Changing a minibinder against a bacterial conserved domain protein

The target is a bacterial protein known as conserved domain protein, and the binder is a 65-residue minibinder.

Target sequence: MLLKDNQELQLIKNSIIEGMLDYIVNDDNPAYTKADVEEFDRILEEHLLALSKTENKNSAMKCVKMTVIKLNQLNQKAGEELIETDQREGICEYIIKAGVLLGFNNENEDITEEWREW

Starting binder: QTMKEIIEEMAEDLIERAEESDNPMKEAVLDLLYDIKEELEGDEDDYDDLMTILEFIQDFLDRNQ

A model of the two together, with the target as the first chain:
């Protein structure tokens, strides 16, 4: 089974995206756009593809770092409003679970905290 | 040309691109690129993994110039 086809990972990501889209629809002056949400989706999907190609933990953590850097930039573009508490929790769950599924990290390791600005 | 040399040249090219970039994440990208160069100097032989990371960085810089 490909990591991108994992139902739990897709449910986590889609739940985050649904919240973002609901915000855009219901806010009088949203801080970010549907295009930003599409980029968010792309970043998380590309993370799974890149992570699946790595064979050791050290390289896998570099993938995590780069994904977090991409999310830092996207959030900065959105005035720091794209990734708030609920999104942060979901993104961390997504990244940690992907690493657990591939055997790189344990569910209790905070593999994103060092690099994330959100 | 060896795989190590290919990876080294790509990393150096990406360092130059990041240094010349207006990207707000350039310091973080540079830190990652220098980590990769340090690993190339060791006895590490995960060249395919490092190539994957460099391609990931290249795509980021290409899309966020």

All structures and all shifts in binding described here are computed, and none has been checked by measurement.

The binder rests its second and third helices on a mostly helical site. Its Ala28, Leu32, Ile53, Phe56, Ile57 and Phe60 cover a patch formed by target Ala50, Met66, Ile69 and nearby lysines. At one end, binder Asn23, Pro24 and Met25 meet target Gln73. At the other, binder Asp49 hydrogen-bonds to target Glu55, Asn56 and Ser59. Salt bridges line the edges.

Each mutant is compared with the parent sequence, the best design so far. Its changes are carried forward only if it is predicted to bind better.

1. Problem: Is L32F+D59E worse at binding than the parent sequence? Solution: No, it is predicted to be about equivalent, so the parent stays. Binder Phe32 covers target Lys62, Lys65 and Met66 as leucine does, suggesting room for a larger hydrophobic group. Binder Glu59 gives up the aspartate's salt bridge to target Arg42 but also escapes the like charge of target Glu46.

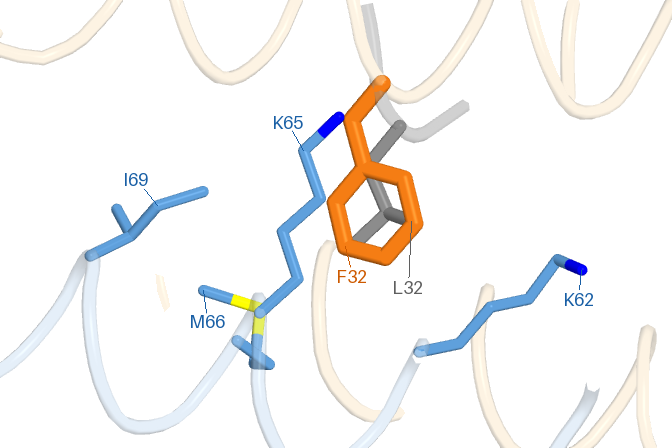
L32F beside target Lys62, Lys65, Met66 and Ile69, with the old side chain gray, the new one orange and target residues blue. Each close-up shows one of several predicted models, with close polar atoms joined by dashes; the discussion ignores those that don't recur across predictions.

2. Problem: I need a binder at least as good as the parent sequence. Does D35Y+F60H clear that bar? Solution: No, it is predicted to fall far short. No reliable bound structure emerges. Binder Tyr35 lacks the charge that pairs Asp35 with target Lys65, and His60 is more polar than the phenylalanine covering target Met66 and Ile69. Either could be responsible.

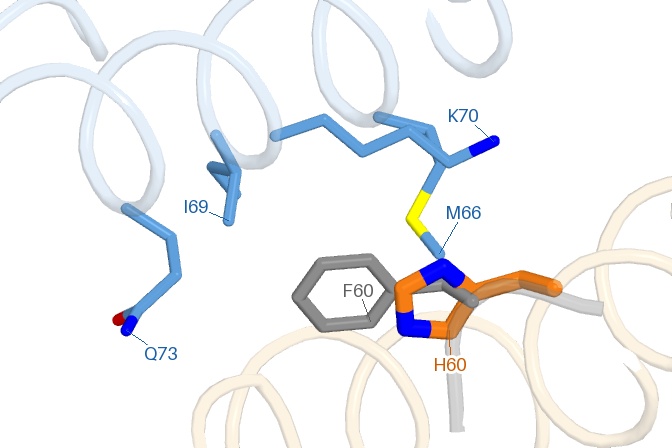
F60H with target Met66, Ile69, Lys70 and Gln73.

3. Problem: What is the expected outcome of E39D+I57P? Solution: Probably diminished binding. Binder Asp39 keeps the glutamate's bonds to target Asn58 and Lys62, and Pro57 still touches target Met66. Proline lacks the backbone hydrogen a helix needs, so it may distort the third helix, where Asp49 loses its bond to the backbone of target Asn56.

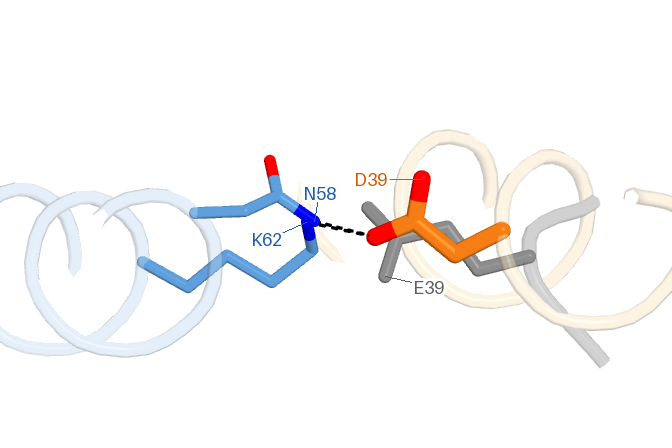
E39D with target Asn58 and Lys62.

4. Problem: Is N23V+T52Q a stronger binder than the parent sequence, or a weaker one? Solution: A weaker one, by prediction. Binder Gln52 keeps the threonine's packing on target Ala50 and Lys53 and adds a bond to the Ala50 backbone. However, Val23 cannot repeat the asparagine's hydrogen bond to target Gln73, and binder Arg63 parts from target Glu39. These losses may outweigh the gain.

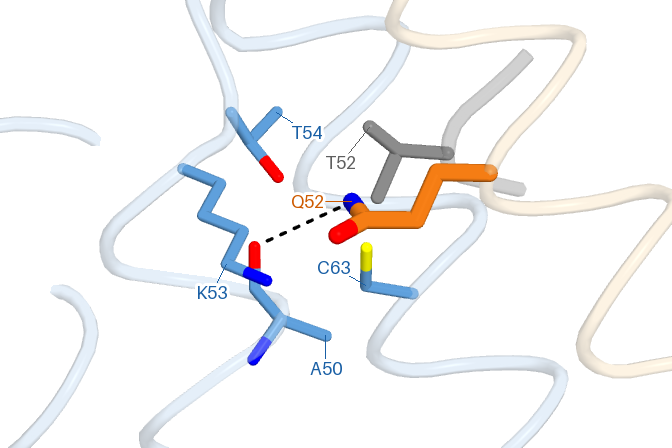
T52Q with target Ala50, Lys53, Thr54 and Cys63.

5. Problem: Does N23I+M25Q bind worse than the parent sequence? Solution: No, it is predicted to bind better and becomes the new parent. Binder Ile23 gives up the bond to target Gln73 and only grazes it. Gln25 keeps the methionine's packing while hydrogen-bonding to target Asn72, Gln76 and Glu117 and, through its backbone, Gln73. An amide both donates and accepts hydrogen bonds, which plausibly suits this polar corner. Binder Arg63 also pairs with target Glu46.

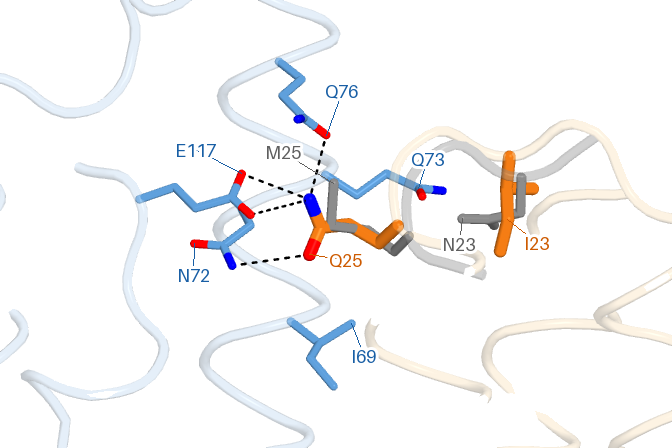
M25Q and N23I with target Ile69, Asn72, Gln73, Gln76 and Glu117.

6. Problem: Does I57E+D59E at least match the parent sequence? Solution: No, its predicted binding is far weaker. Binder Glu57 gains a salt bridge to target Lys70 but puts a charge where isoleucine packs on target Met66, and binder Phe60 slips off that methionine. Glu59 makes no lasting contact. Since D59E appears in the neutral first mutant, suspicion falls mainly on I57E.

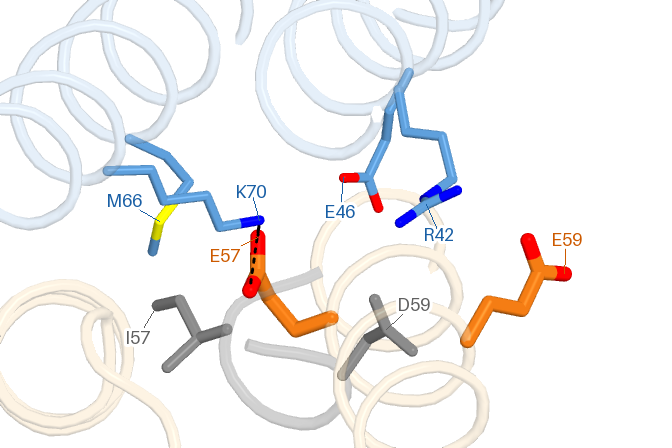
I57E and D59E with target Arg42, Glu46, Met66 and Lys70.

7. Problem: What should we expect from Q25M+D49N? Solution: Probably much diminished binding. Binder Met25 still packs but cannot make the glutamine's hydrogen bonds. Asn49 touches only target Thr54, losing the aspartate's bonds to target Glu55, Asn56 and Ser59. Both ends of the interface lose their polar anchors, so the cost cannot be apportioned.

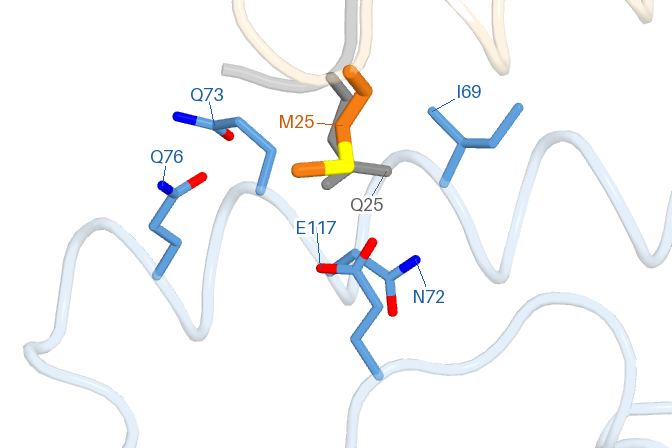
Q25M with target Ile69, Asn72, Gln73, Gln76 and Glu117.

8. Problem: Which better describes Q25M+V29T, stronger or weaker than the parent sequence? Solution: Much weaker, as modelled. Binder Thr29, like valine, hardly reaches target Ile69, while Met25 again forfeits the bonds to target Asn72, Gln73, Gln76 and Glu117. This strengthens the case for glutamine, although the more polar threonine could also unsettle the binder's fold.

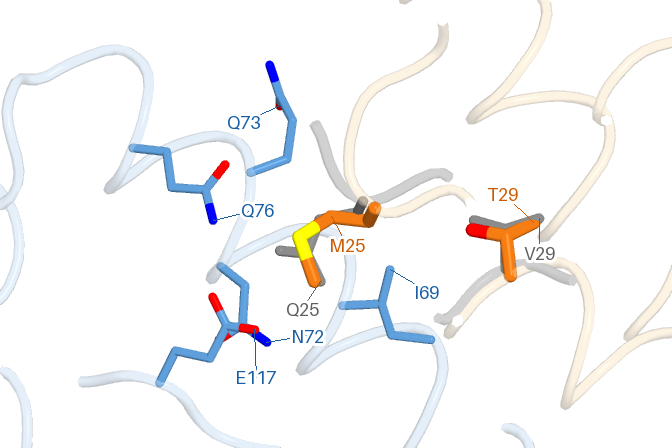
Q25M and V29T with target Ile69, Asn72, Gln73, Gln76 and Glu117.

9. Problem: Is A28V+I57T a poorer binder than the parent sequence? Solution: Yes, it is predicted to be poorer. Binder Val28 still meets target Ile69 and Thr57 still meets target Met66, but binder Gln25 loses its bonds to target Gln73 and Gln76. Valine's bulk may displace the neighboring loop, and threonine offers methionine less hydrophobic surface than isoleucine does.

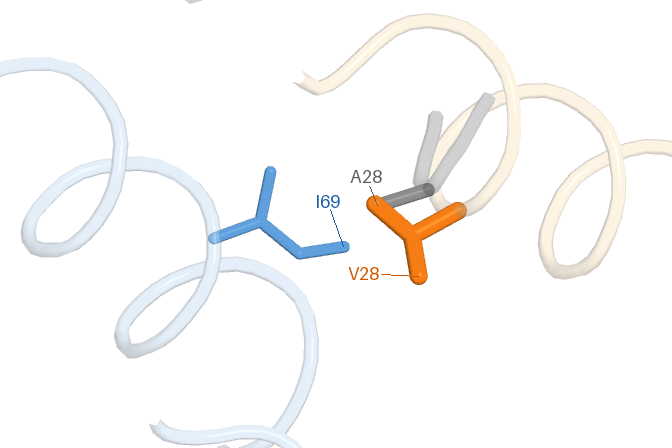
A28V with target Ile69.

10. Problem: The parent sequence sets the bar. Does D45T+F56R clear it? Solution: No, it falls short in the prediction. Binder position 45 makes no lasting contact either way. Arg56 keeps the phenylalanine's packing on target Glu46 and Ala50, adding a salt bridge to Glu46 and hydrogen bonds to target Cys63 and Thr67. Yet its charge lies near target Lys70, and this partly hydrophobic pocket may prefer a neutral ring.

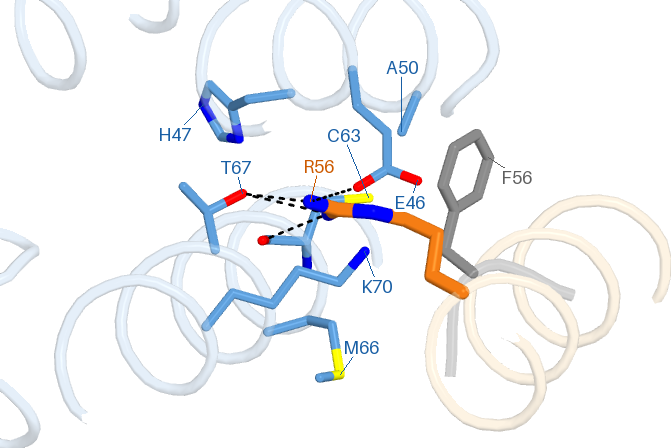
F56R with target Glu46, Ala50, Cys63, Met66, Thr67 and Lys70.

11. Problem: What outcome is expected for L32Y+D59H? Solution: Probably a large loss of binding. The mutant cannot be placed reliably, so its contacts offer no explanation. Phenylalanine appears tolerated at binder position 32, so tyrosine's hydroxyl may be unwelcome near target Met66. Removing the acid from binder position 59, near target Arg42, could also contribute.

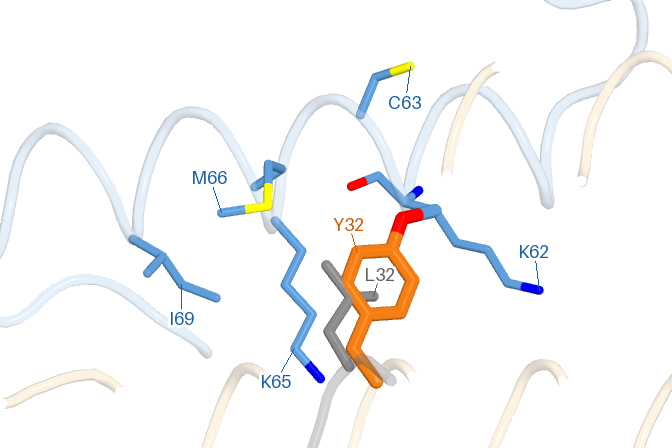
L32Y with target Lys62, Lys65, Met66 and Ile69.

12. Problem: Is L32W+I53K stronger or weaker than the parent sequence? Solution: It is predicted to be far weaker. Its bound position is uncertain, leaving only inference. Binder Trp32 may be too large for the leucine's place against target Met66, while Lys53 brings a positive charge to where isoleucine packs on target Lys62.

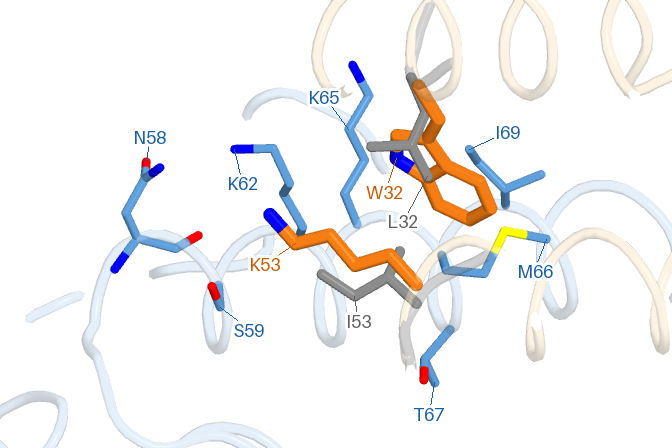
L32W and I53K, laid onto the parent's pose, with target Ser59, Lys62, Lys65 and Met66.

13. Problem: Is A28L+L32A worse at binding than the parent sequence? Solution: Yes, the prediction is much worse. Binder Leu28 contacts only target Ile69, as alanine does, while Ala32 leaves target Lys62 and merely brushes Lys65 and Met66. Bulk added at one position apparently fails to replace the packing removed a helical turn away.

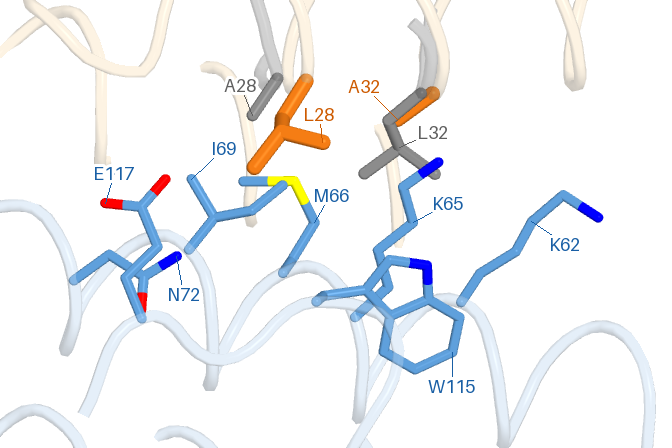
L32A and A28L with target Lys62, Lys65, Met66 and Ile69.

14. Problem: I want nothing weaker than the parent sequence. Does D35E+D49H qualify? Solution: No, it is expected to miss by a wide margin. Binder Glu35 preserves the salt bridge to target Lys65. His49 only rests on target Ser59, without the aspartate's bonds to that serine, Glu55 and Asn56. Losing the carboxylate that grips this target loop is the likelier cause.

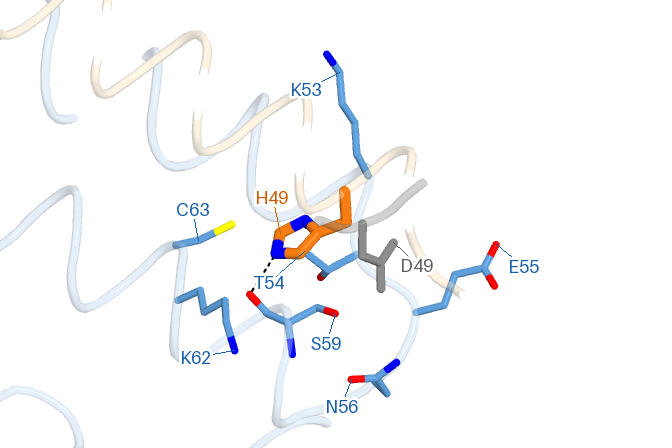
D49H with target Thr54, Glu55, Asn56 and Ser59.

15. Problem: What is the likely result of A28V+R63K? Solution: Probably greatly diminished binding. Binder Lys63 loses the arginine's salt bridge to target Glu46 and its packing on target Arg42, yet stays near that positive charge. Val28 still touches target Ile69, and binder Gln25 again loses its bonds to target Gln73 and Gln76. Both changes may contribute.

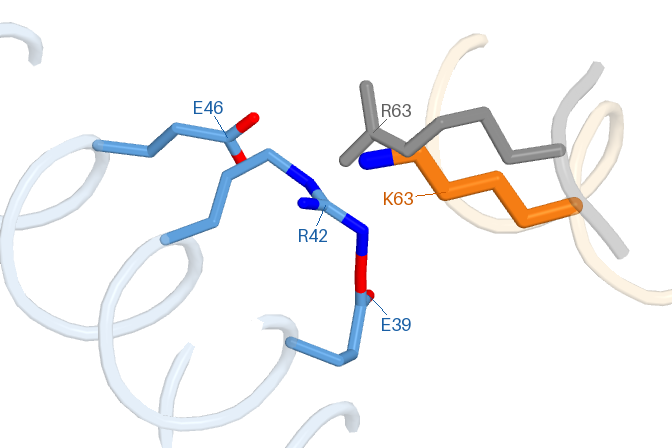
R63K with target Glu39, Arg42 and Glu46.

16. Problem: Does D49E+R63E make a stronger binder than the parent sequence, or a weaker one? Solution: A weaker one, as computed. Binder Glu49 retains most of the aspartate's bonds but brings its charge near target Glu55. Glu63 trades the arginine's salt bridge to target Glu46 for a position beside target Glu39. Repulsion between acids is plausible at both sites.

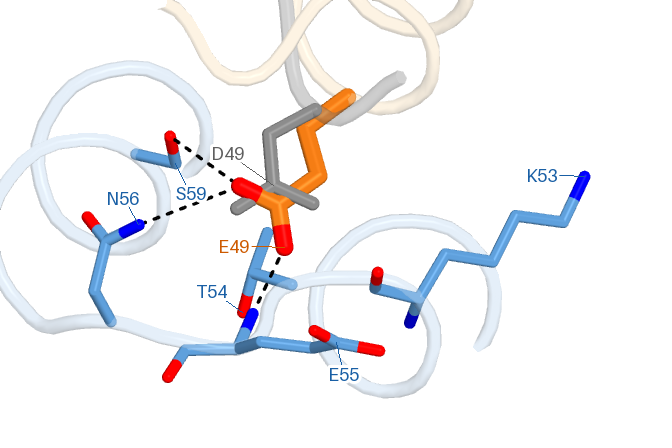
D49E with target Thr54, Glu55, Asn56 and Ser59.

17. Problem: Does L32I+R63E bind less well than the parent sequence? Solution: Yes, it is predicted to bind less well. Binder Ile32 shifts from target Lys62 toward Ile69, and binder Asp35 loses its salt bridge to target Lys65. Glu63 lies near target Glu39 and Glu46, again suggesting that an acid is poorly placed here.

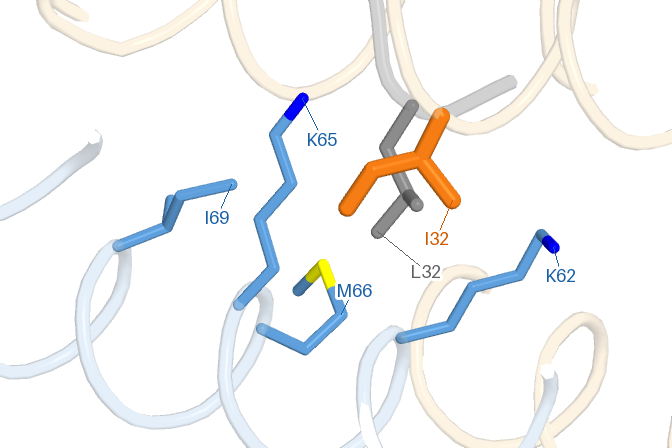
L32I with target Lys62, Lys65, Met66 and Ile69.

18. Problem: Does I23K+A28E reach the standard of the parent sequence? Solution: No, it is predicted to fall far below it. Binder Lys23, like isoleucine, scarcely meets target Gln73. Glu28 puts a charge against hydrophobic target Ile69 and near acidic Glu117, while binder Gln25 loses its bonds to target Asn72 and Gln73. Both size and charge at position 28 may be at fault.

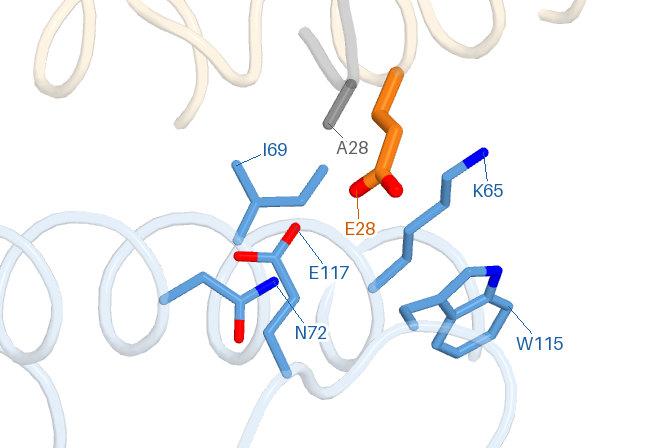
A28E with target Lys65, Ile69, Asn72 and Glu117.

19. Problem: What is the expected outcome of P24E+I53V? Solution: Probably improved binding, so both changes are kept. Binder Glu24 hydrogen-bonds to target Gln73 through side chain and backbone, where proline only packs, and reaches target Gln76. Val53 leaves target Ser59 but stays on Lys62, while binder Phe56 gains contact with target His47, Cys63 and Thr67. The smaller valine may let that ring settle deeper, though neither change is tested alone.

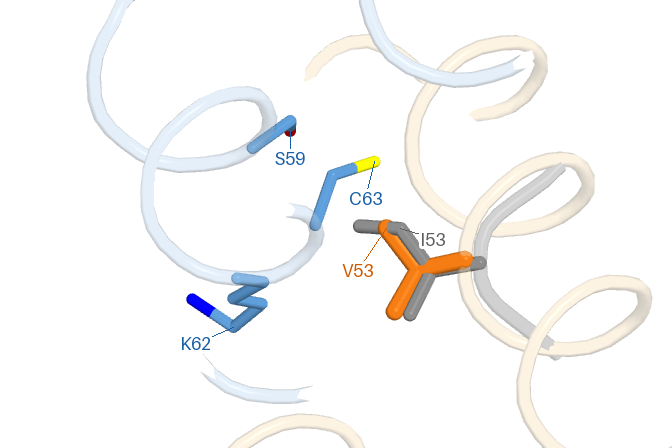
I53V with target Ser59, Lys62 and Cys63.

This last mutant is the best overall. It carries N23I+P24E+M25Q+I53V, has a confidently modelled interface, and is predicted to bind far better than the starting design.

Final binder: QTMKEIIEEMAEDLIERAEESDIEQKEAVLDLLYDIKEELEGDEDDYDDLMTVLEFIQDFLDRNQ

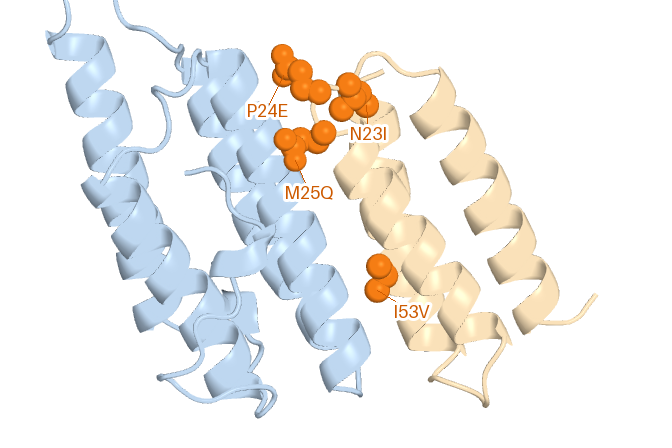
The final complex, with the target pale blue, the binder pale orange and side chains that differ from the start as orange spheres.

Because the changes come in pairs, preferences at single positions are inferences. The predictions favor a hydrophobic center over target Ala50, Met66, Ile69 and the neighboring lysines. On the binder, that means a small Ala28, leucine or perhaps phenylalanine at 32, a compact Val53, Ile57, and aromatic rings at 56 and 60.

They also favor polar anchors at both ends: binder Glu24 and Gln25 for the corner around target Gln73, and Asp49 for the target loop at Glu55 and Asn56. Along the edges, the best design pairs binder Asp35 with target Lys65, binder Glu39 with target Lys62, binder Asp59 with target Arg42 and Lys70, and binder Arg63 with target Glu39.

The predictions argue against charges in the center, even ones that form salt bridges, and against proline within the third helix. Also best avoided on the binder are extra bulk at 28, alanine, tyrosine or tryptophan at 32, methionine at 25, and replacements for Asp49 or Arg63.